Editing a minibinder against a SET domain protein

The target is a SET domain-containing protein from Methanomicrobia.

Target sequence: MLFITVKDSPGRGRGIFAQRNFKTGEVIEICPVIVLPTEEIDALELTQLYNYYFAWGPDSKDAAIALGYGSLYNHSYTPNARYYKDFDNKLLKYVCIRDIKEDEEITINYNCDPEDKNPVWFDLAGPEDI

Starting binder: QTLEELKFKGGDINNRKKMKVGKVLLRIFEKEGRLTKNARRFLEASADKFRKLPGRPEELAFFEDLVAKVNQ

The predicted pose of the binder on its target:
């Protein structure tokens, strides 16, 4: 039992929500992944999975599709979780980096590094300079 | 293709997504002569990322050239 659930996250599609309190350092989920080698990515990009894959491999040339809930976590620049890629065992490990209360949404930084403030692709247009 | 059409949800930002976004930003810059502050930050961060990755000289060159153009 993982004590996480999928719910609507208004304005952000579906998200992953805690069903209990998690402490900093706790493992939330360990997701197996399906790895697609570089030559298969063009085909992957013709499907909905284009929106959900992770860069995979030490040179980031391959793709991975996370099983479990691994592809459903939403992005935050102030996340309460992070993920680690285990290339040898084909796993994504989600770890709590701040205390998470029951019913709180669990978020990650899509840049991988939870401290990375560089904008992600859906924040590049806007009124700031126009 | 537009920025609105690049609706990557879930997963993480990856090198192929960075290239697709970079090409859209090049088209915007060529048409409008400018980019938003966040778009410029994305280009600079992408150049830094590819500079640290071995075996990606074409991607690095693309982003370095674009950064140079937008900073002129």
């Amino acid at each position: 039992m993982l004590f996480i659930t999928v719910k609507d996250s208004p304005g952000r599609g579906r998200g992953i929500f805690a069903q209990r309190n998690f402490k900093t350092g706790e493992v939330i989920e360990i997701c197996p992944v399906i790895v697609l080698p570089t030559e298969e990515i063009d085909a992957l990009e013709l499907t909905q999975l284009y929106n959900y894959y992770f860069a995979w491999g030490p040179d980031s040339k391959d793709a991975a599709i996370a099983l479990g809930y691994g592809s459903l976590y939403n992005h935050s620049y102030t996340p309460n979780a992070r993920y680690y890629k285990d290339f040898d065992n084909k796993l994504l490990k989600y770890v709590c980096i701040r205390d998470i209360k029951e019913d709180e949404e669990i978020t990650i930084n899509y840049n991988c590094d939870p401290e990375d403030k560089n904008p992600v692709w859906f924040d590049l247009a806007g009124p700031e300079d126009i | 293709q537009t920025l609105e059409e690049l609706k990557f949800k879930g997963g993480d930002i990856n090198n192929r997504k960075k290239m697709k976004v970079g090409k859209v930003l090049l088209r915007i810059f060529e048409k409008e002569g400018r980019l938003t502050k966040n778009a410029r930050r994305f280009l600079e961060a992408s150049a830094d990322k590819f500079r640290k990755l071995p075996g990606r000289p074409e991607e690095l060159a693309f982003f370095e050239d674009l950064v140079a153009k937008v900073n002129q």

All structures and binding outcomes here are computed predictions, untested by experiment.

Q: How does a candidate fare with tyrosine in place of Asp12 and histidine in place of Thr36, both in binder loops?

A: It ranks worse than the start, which remains the baseline. Asp12 forms a salt bridge with target Lys85, and Thr36 hydrogen-bonds to the backbone of target Leu124. Larger rings may disrupt these links, but the candidate cannot be placed reliably.

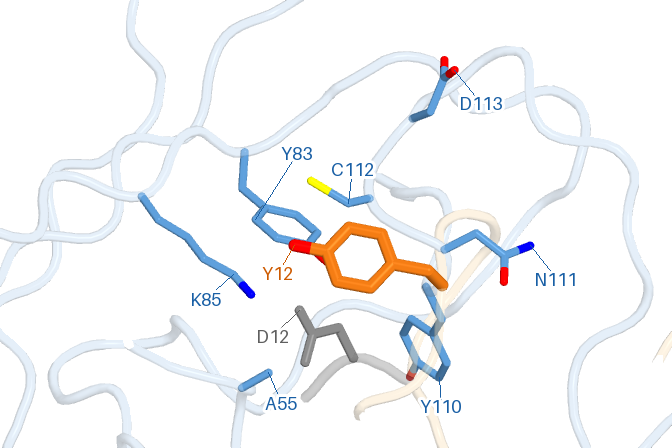
Tyrosine in place of Asp12, overlaid on the earlier pose near target Tyr83 and Lys85, with the old side chain gray, the new orange and target residues blue. The close-ups each come from a single predicted structure, whose polar contacts are dashed; the text counts only contacts that most of the models share.

Q: What about tyrosine in place of both Phe8 and Arg56, in the binder's loops?

A: Predicted affinity rises, and both edits enter the baseline. Tyr8 adds packing against target Asn51 and Tyr52, while Tyr56 trades a hydrogen bond to target Ser60 for packing on Lys61. Either could explain the gain.

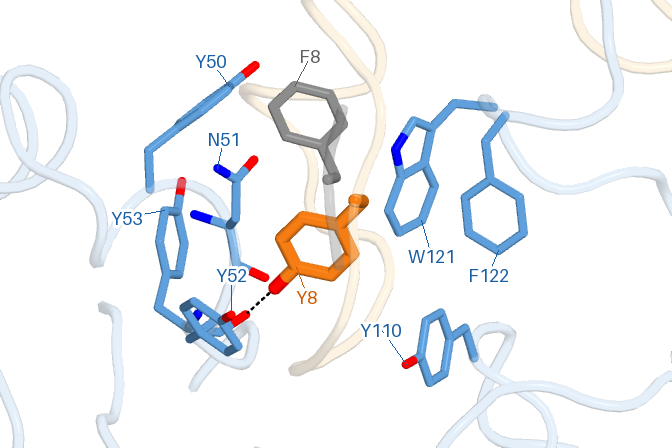
Tyrosine in place of Phe8, near target Tyr50, Asn51 and Trp121.

Q: What follows from aspartate in place of Asn15 in the first helix and tyrosine in place of loop residue Arg34?

A: The candidate is inferior by the score. The original residues graze target Asp59 and Glu128, respectively. A more negative binder may suit these acidic neighbors poorly, though no dependable pose supports this.

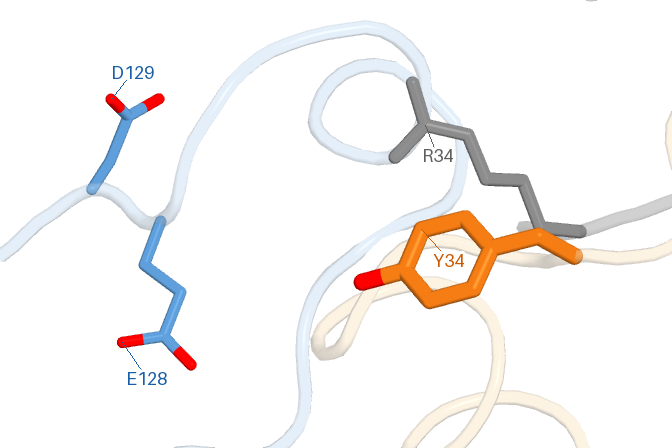
Tyrosine in place of Arg34, near target Glu128 and Asp129.

Q: How do arginine in place of Lys9 and asparagine in place of Ile13 fare, within one loop?

A: They rank far better and join the baseline. Where lysine makes only glancing contact, Arg9 lies against target Arg12 and Phe122. Asn13 keeps the backbone bond to target Tyr110, and its polar amide suits a new hydrogen bond with Asn111. Neither edit can be credited alone.

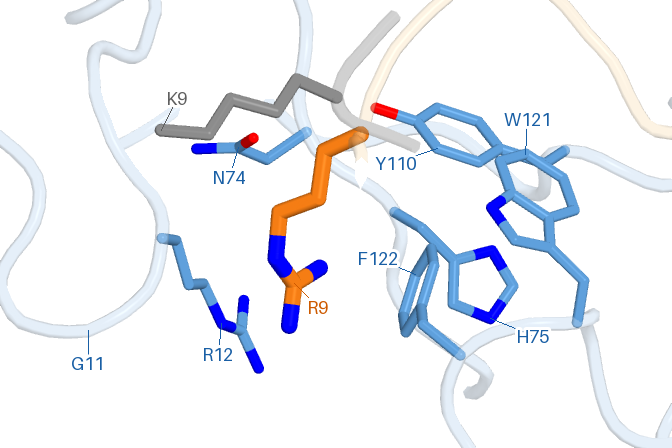
Arginine in place of Lys9, near target Arg12 and Phe122.

Q: What does serine in place of Thr36 do?

A: It is predicted to be harmful. The hydrogen bond to target Leu124 and packing against Glu128 both disappear. Serine retains a hydroxyl, so threonine's methyl group may help hold it in position.

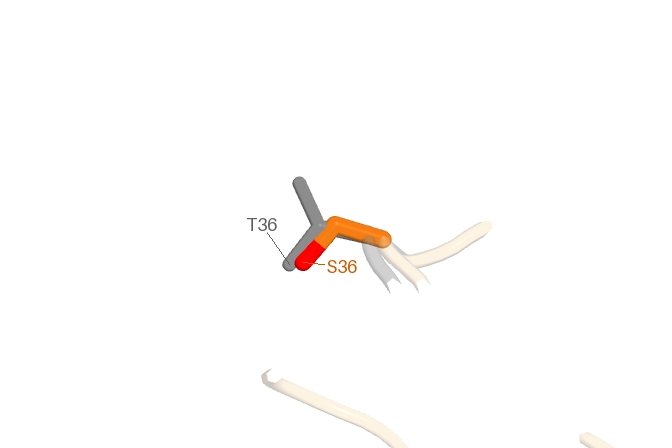
Serine in place of Thr36, with the old binder overlaid on the new pose.

Q: What about arginine in place of Tyr8 with proline in place of Arg16, in the first helix?

A: Predicted affinity falls sharply. Arg8 leaves target Asn51 and approaches the like charge of target Arg12, while Pro16 loses the salt bridge to target Asp42. Both changes plausibly worsen the charge match.

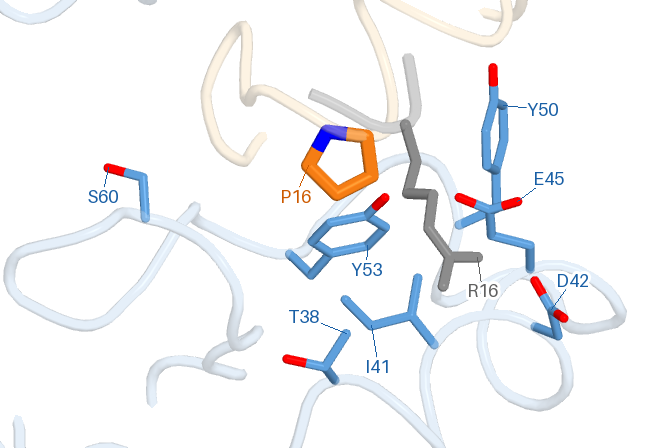
Proline in place of Arg16, near target Ile41, Asp42 and Tyr53.

Q: How does asparagine in place of Thr36 fare with tyrosine in place of Arg40, in the second helix?

A: The pair ranks far worse. Asn36 preserves threonine's contacts, and Tyr40 gives up only a faint touch on target Asp129. Some contacts vanish elsewhere, but the local changes do not explain so large a drop.

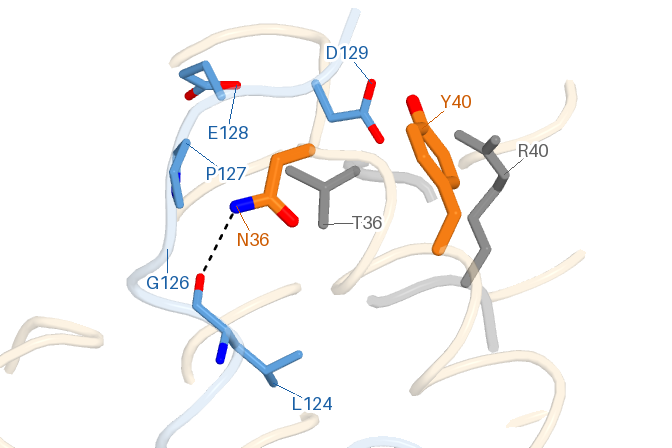
Asparagine in place of Thr36 and tyrosine in place of Arg40, near target Leu124 and Asp129.

Q: What does tyrosine in place of Phe42 do in the second helix?

A: Predicted affinity falls. The ring still meets target Pro119, Val120 and Leu124 but loses Trp121. This hydrophobic patch probably accommodates the added hydroxyl poorly.

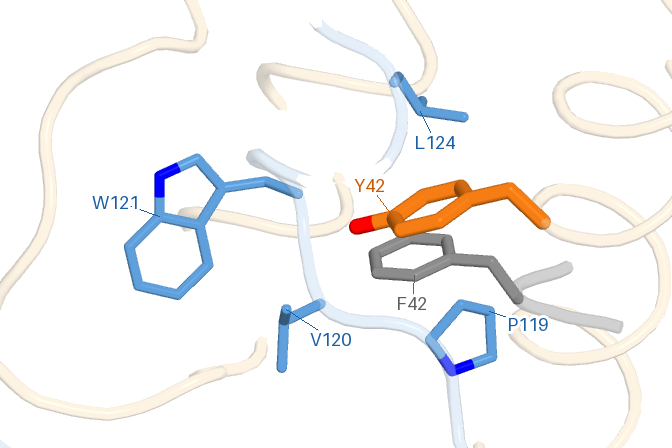
Tyrosine in place of Phe42, near target Pro119, Trp121 and Leu124.

Q: And glutamine in place of Arg34?

A: This candidate ranks worse. In this baseline the arginine rests against target Ile130, whereas the shorter, neutral glutamine finds no lasting partner. Contacts also shift elsewhere, leaving the cause uncertain.

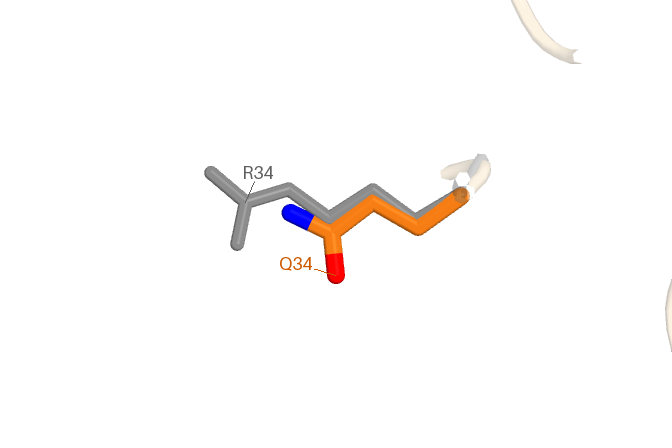
Glutamine in place of Arg34, with the old binder overlaid on the new pose.

Q: What if arginine in place of Tyr8 comes with methionine in place of Arg16?

A: The result is far inferior by the score. Met16 keeps packing on target Ile41 and Tyr50 but cannot form the salt bridge, and Arg8 again nears target Arg12. Methionine suits helices, so charge is a likelier problem than backbone shape.

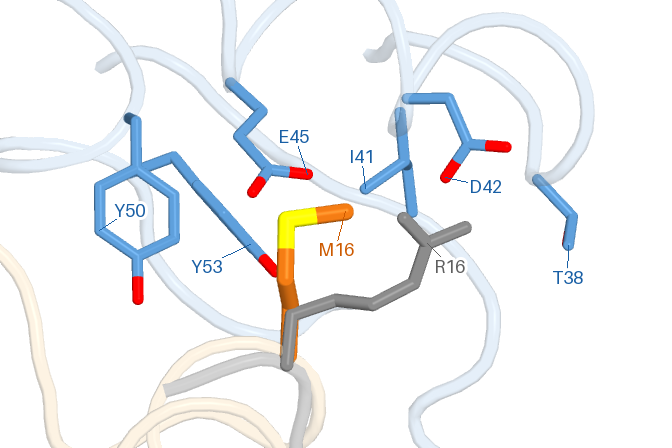
Methionine in place of Arg16, near target Ile41, Asp42 and Tyr50.

Q: How does proline in place of Asn15 fare at the start of the first helix?

A: It ranks better and is carried into the baseline. A hydrogen bond to the backbone of target Ser60 gives way to packing on that residue. Proline often suits a helix's first turn and may steady this one.

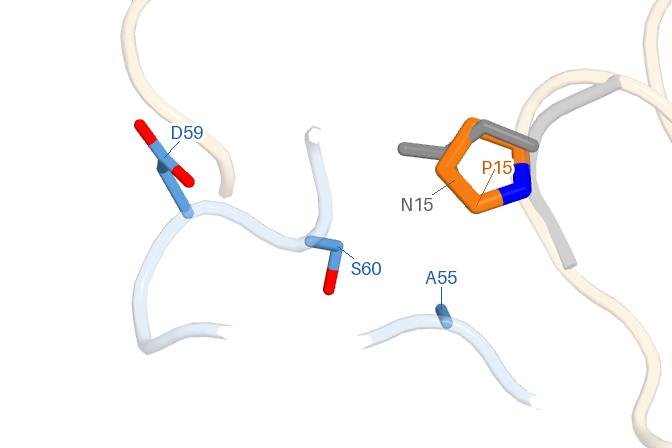
Proline in place of Asn15, near target Asp59 and Ser60.

Q: What comes of asparagine in place of Asp12 with serine in place of Thr36?

A: Predicted affinity falls steeply. Neutral Asn12 leaves target Lys85 and Ala55 for Asn111 and Val120, suggesting that the charge anchors the loop. Serine, already unfavorable alone, again loses the bond to target Leu124.

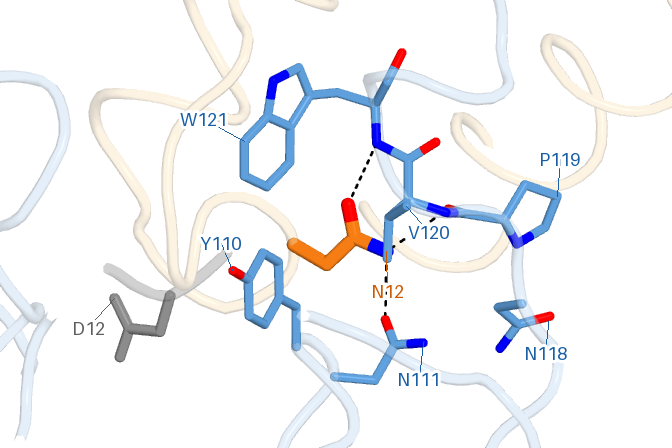
Asparagine in place of Asp12, near target Asn111 and Val120, with the old binder overlaid on the new pose.

Q: What about tryptophan in place of Asp12 and phenylalanine in place of Asn13?

A: They rank far worse. No trustworthy pose emerges, but these bulky rings probably cannot replace the polar links to target Lys85, Ala55 and Asn111.

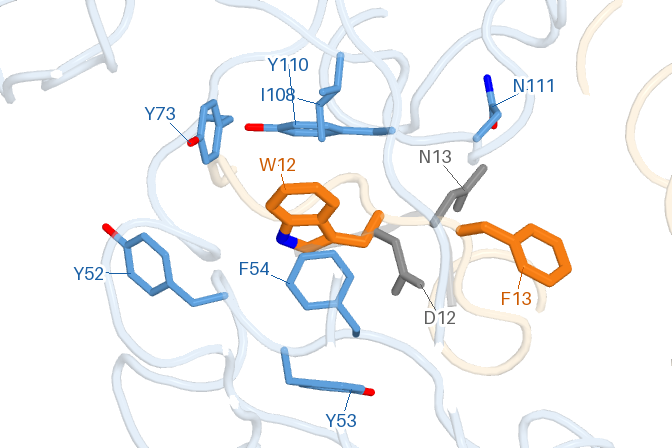
Tryptophan in place of Asp12 and phenylalanine in place of Asn13, near target Phe54 and Tyr110.

Q: How does leucine in place of Ala39, in the second helix, fare with glutamine in place of Tyr56?

A: The pair is predicted to be very harmful. Leu39 presses on target Leu124, which alanine only skims, while binder Leu25 and Thr36 lose their contacts with it, perhaps through crowding. Gln56 still meets target Lys61 but drops the bond to Ser60.

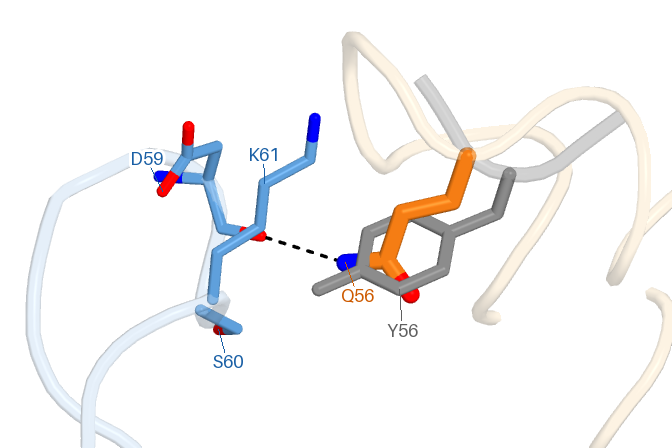
Glutamine in place of Tyr56, near target Asp59, Ser60 and Lys61.

Q: What does histidine in place of Arg34 do?

A: It is predicted to be harmless, and the baseline stays. The arginine's current salt bridge to target Asp129 disappears, so it seems dispensable. Histidine, like glutamine, has no stable contact, so lost contact alone cannot explain glutamine's result.

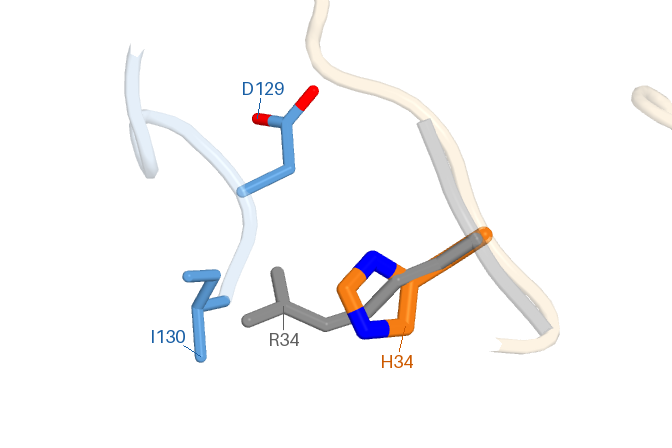
Histidine in place of Arg34, near target Asp129 and Ile130.

Q: What follows from valine in place of Lys17 in the first helix and histidine in place of loop residue Leu35?

A: The candidate ranks far worse. Val17 still touches target Trp121, and His35 loses only a marginal contact, but binder Arg9 and Gly10 lose their baseline partners. Valine is a poor helix former and may unsettle the preceding loop.

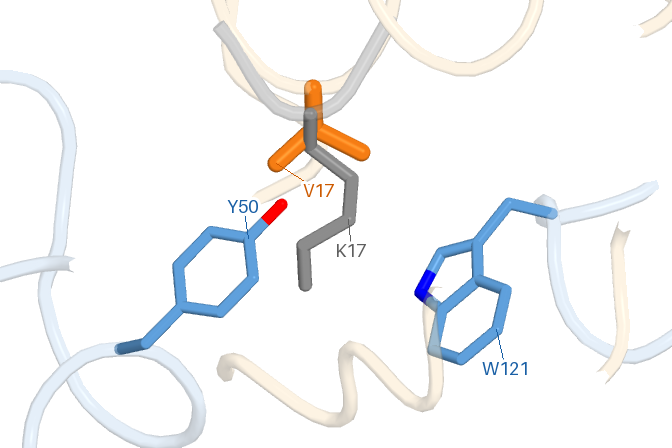
Valine in place of Lys17, near target Tyr50 and Trp121.

Q: And methionine in place of Gly11 with valine in place of Asp12, in that loop?

A: Predicted affinity falls a long way. Both new residues merely brush target Tyr110, and aspartate's bonds to target Tyr53, Ala55 and Lys85 are gone. Losing glycine's flexibility may add to the cost.

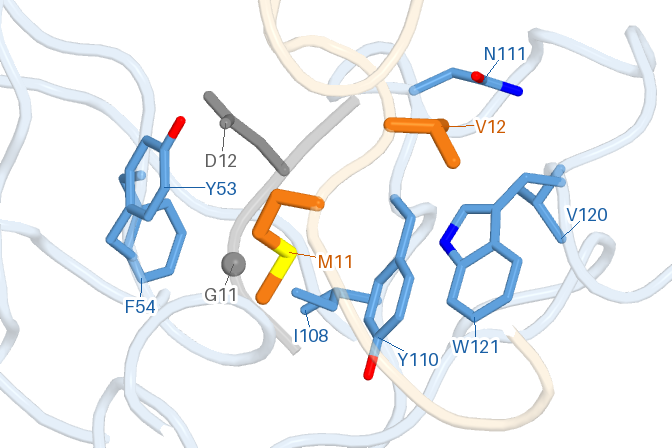
Methionine in place of Gly11 and valine in place of Asp12, near target Tyr110, with the old binder overlaid on the new pose.

Q: How do phenylalanine in place of Tyr8 and proline in place of Arg9 compare with the baseline?

A: They are inferior by the score. Phe8 loses the packing on target Asn51 and the backbone bond to Trp121. Pro9 keeps target Phe122 and picks up Asn51 and Tyr110 while leaving Arg12, apparently too little compensation.

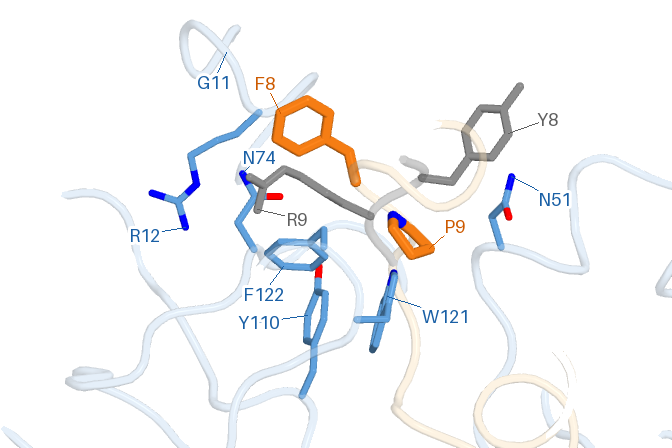
Phenylalanine in place of Tyr8 and proline in place of Arg9, near target Arg12, Asn51 and Phe122.

Q: What about tyrosine in place of Leu3 and arginine in place of Leu35, both in loops?

A: The rank is about level, and neither edit is kept. Tyr3 covers target Leu124 and Ala125 as leucine does. Arg35 gains a salt bridge to target Asp129, again suggesting that pairing with this residue matters little.

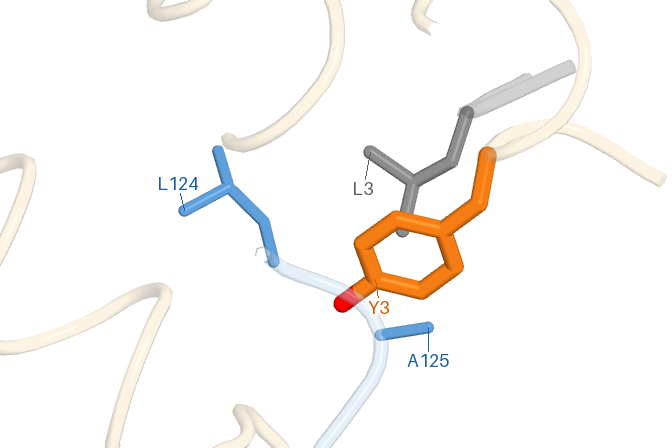
Tyrosine in place of Leu3, near target Leu124 and Ala125.

The best design carries Tyr8, Arg9, Asn13, Pro15 and Tyr56, and ranks far better than the start, with a confidently predicted interface.

Final binder: QTLEELKYRGGDNNPRKKMKVGKVLLRIFEKEGRLTKNARRFLEASADKFRKLPGYPEELAFFEDLVAKVNQ

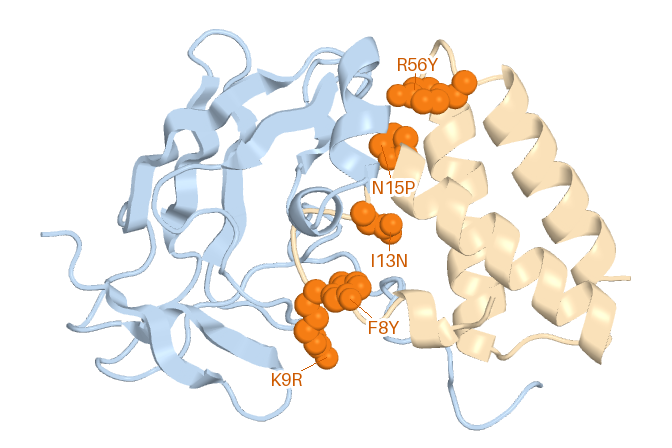
The final complex, with the target pale blue, the binder pale orange and side chains that differ from the start as orange spheres.

The predictions favor a binder loop with Asp12 paired to target Lys85, flanked by long Arg9 against target Phe122 and polar Asn13 bonded to target Asn111. Tyrosines at binder positions 8 and 56 are favored as a pair. In the first helix, they favor proline at 15 and appear to favor positive Arg16 facing target Asp42 and Glu45. Around target Trp121 and Leu124, the binder does best with nonpolar Phe42 and hydrogen-bonding Thr36.

The predictions disfavor serine at binder position 36, tyrosine at 42 and glutamine at 34. Replacing Asp12 or Arg16, putting arginine at 8 or valine at 17, and enlarging Ala39 also look risky, though that evidence comes only from paired edits. Salt bridges to target Asp129 bring no clear predicted benefit.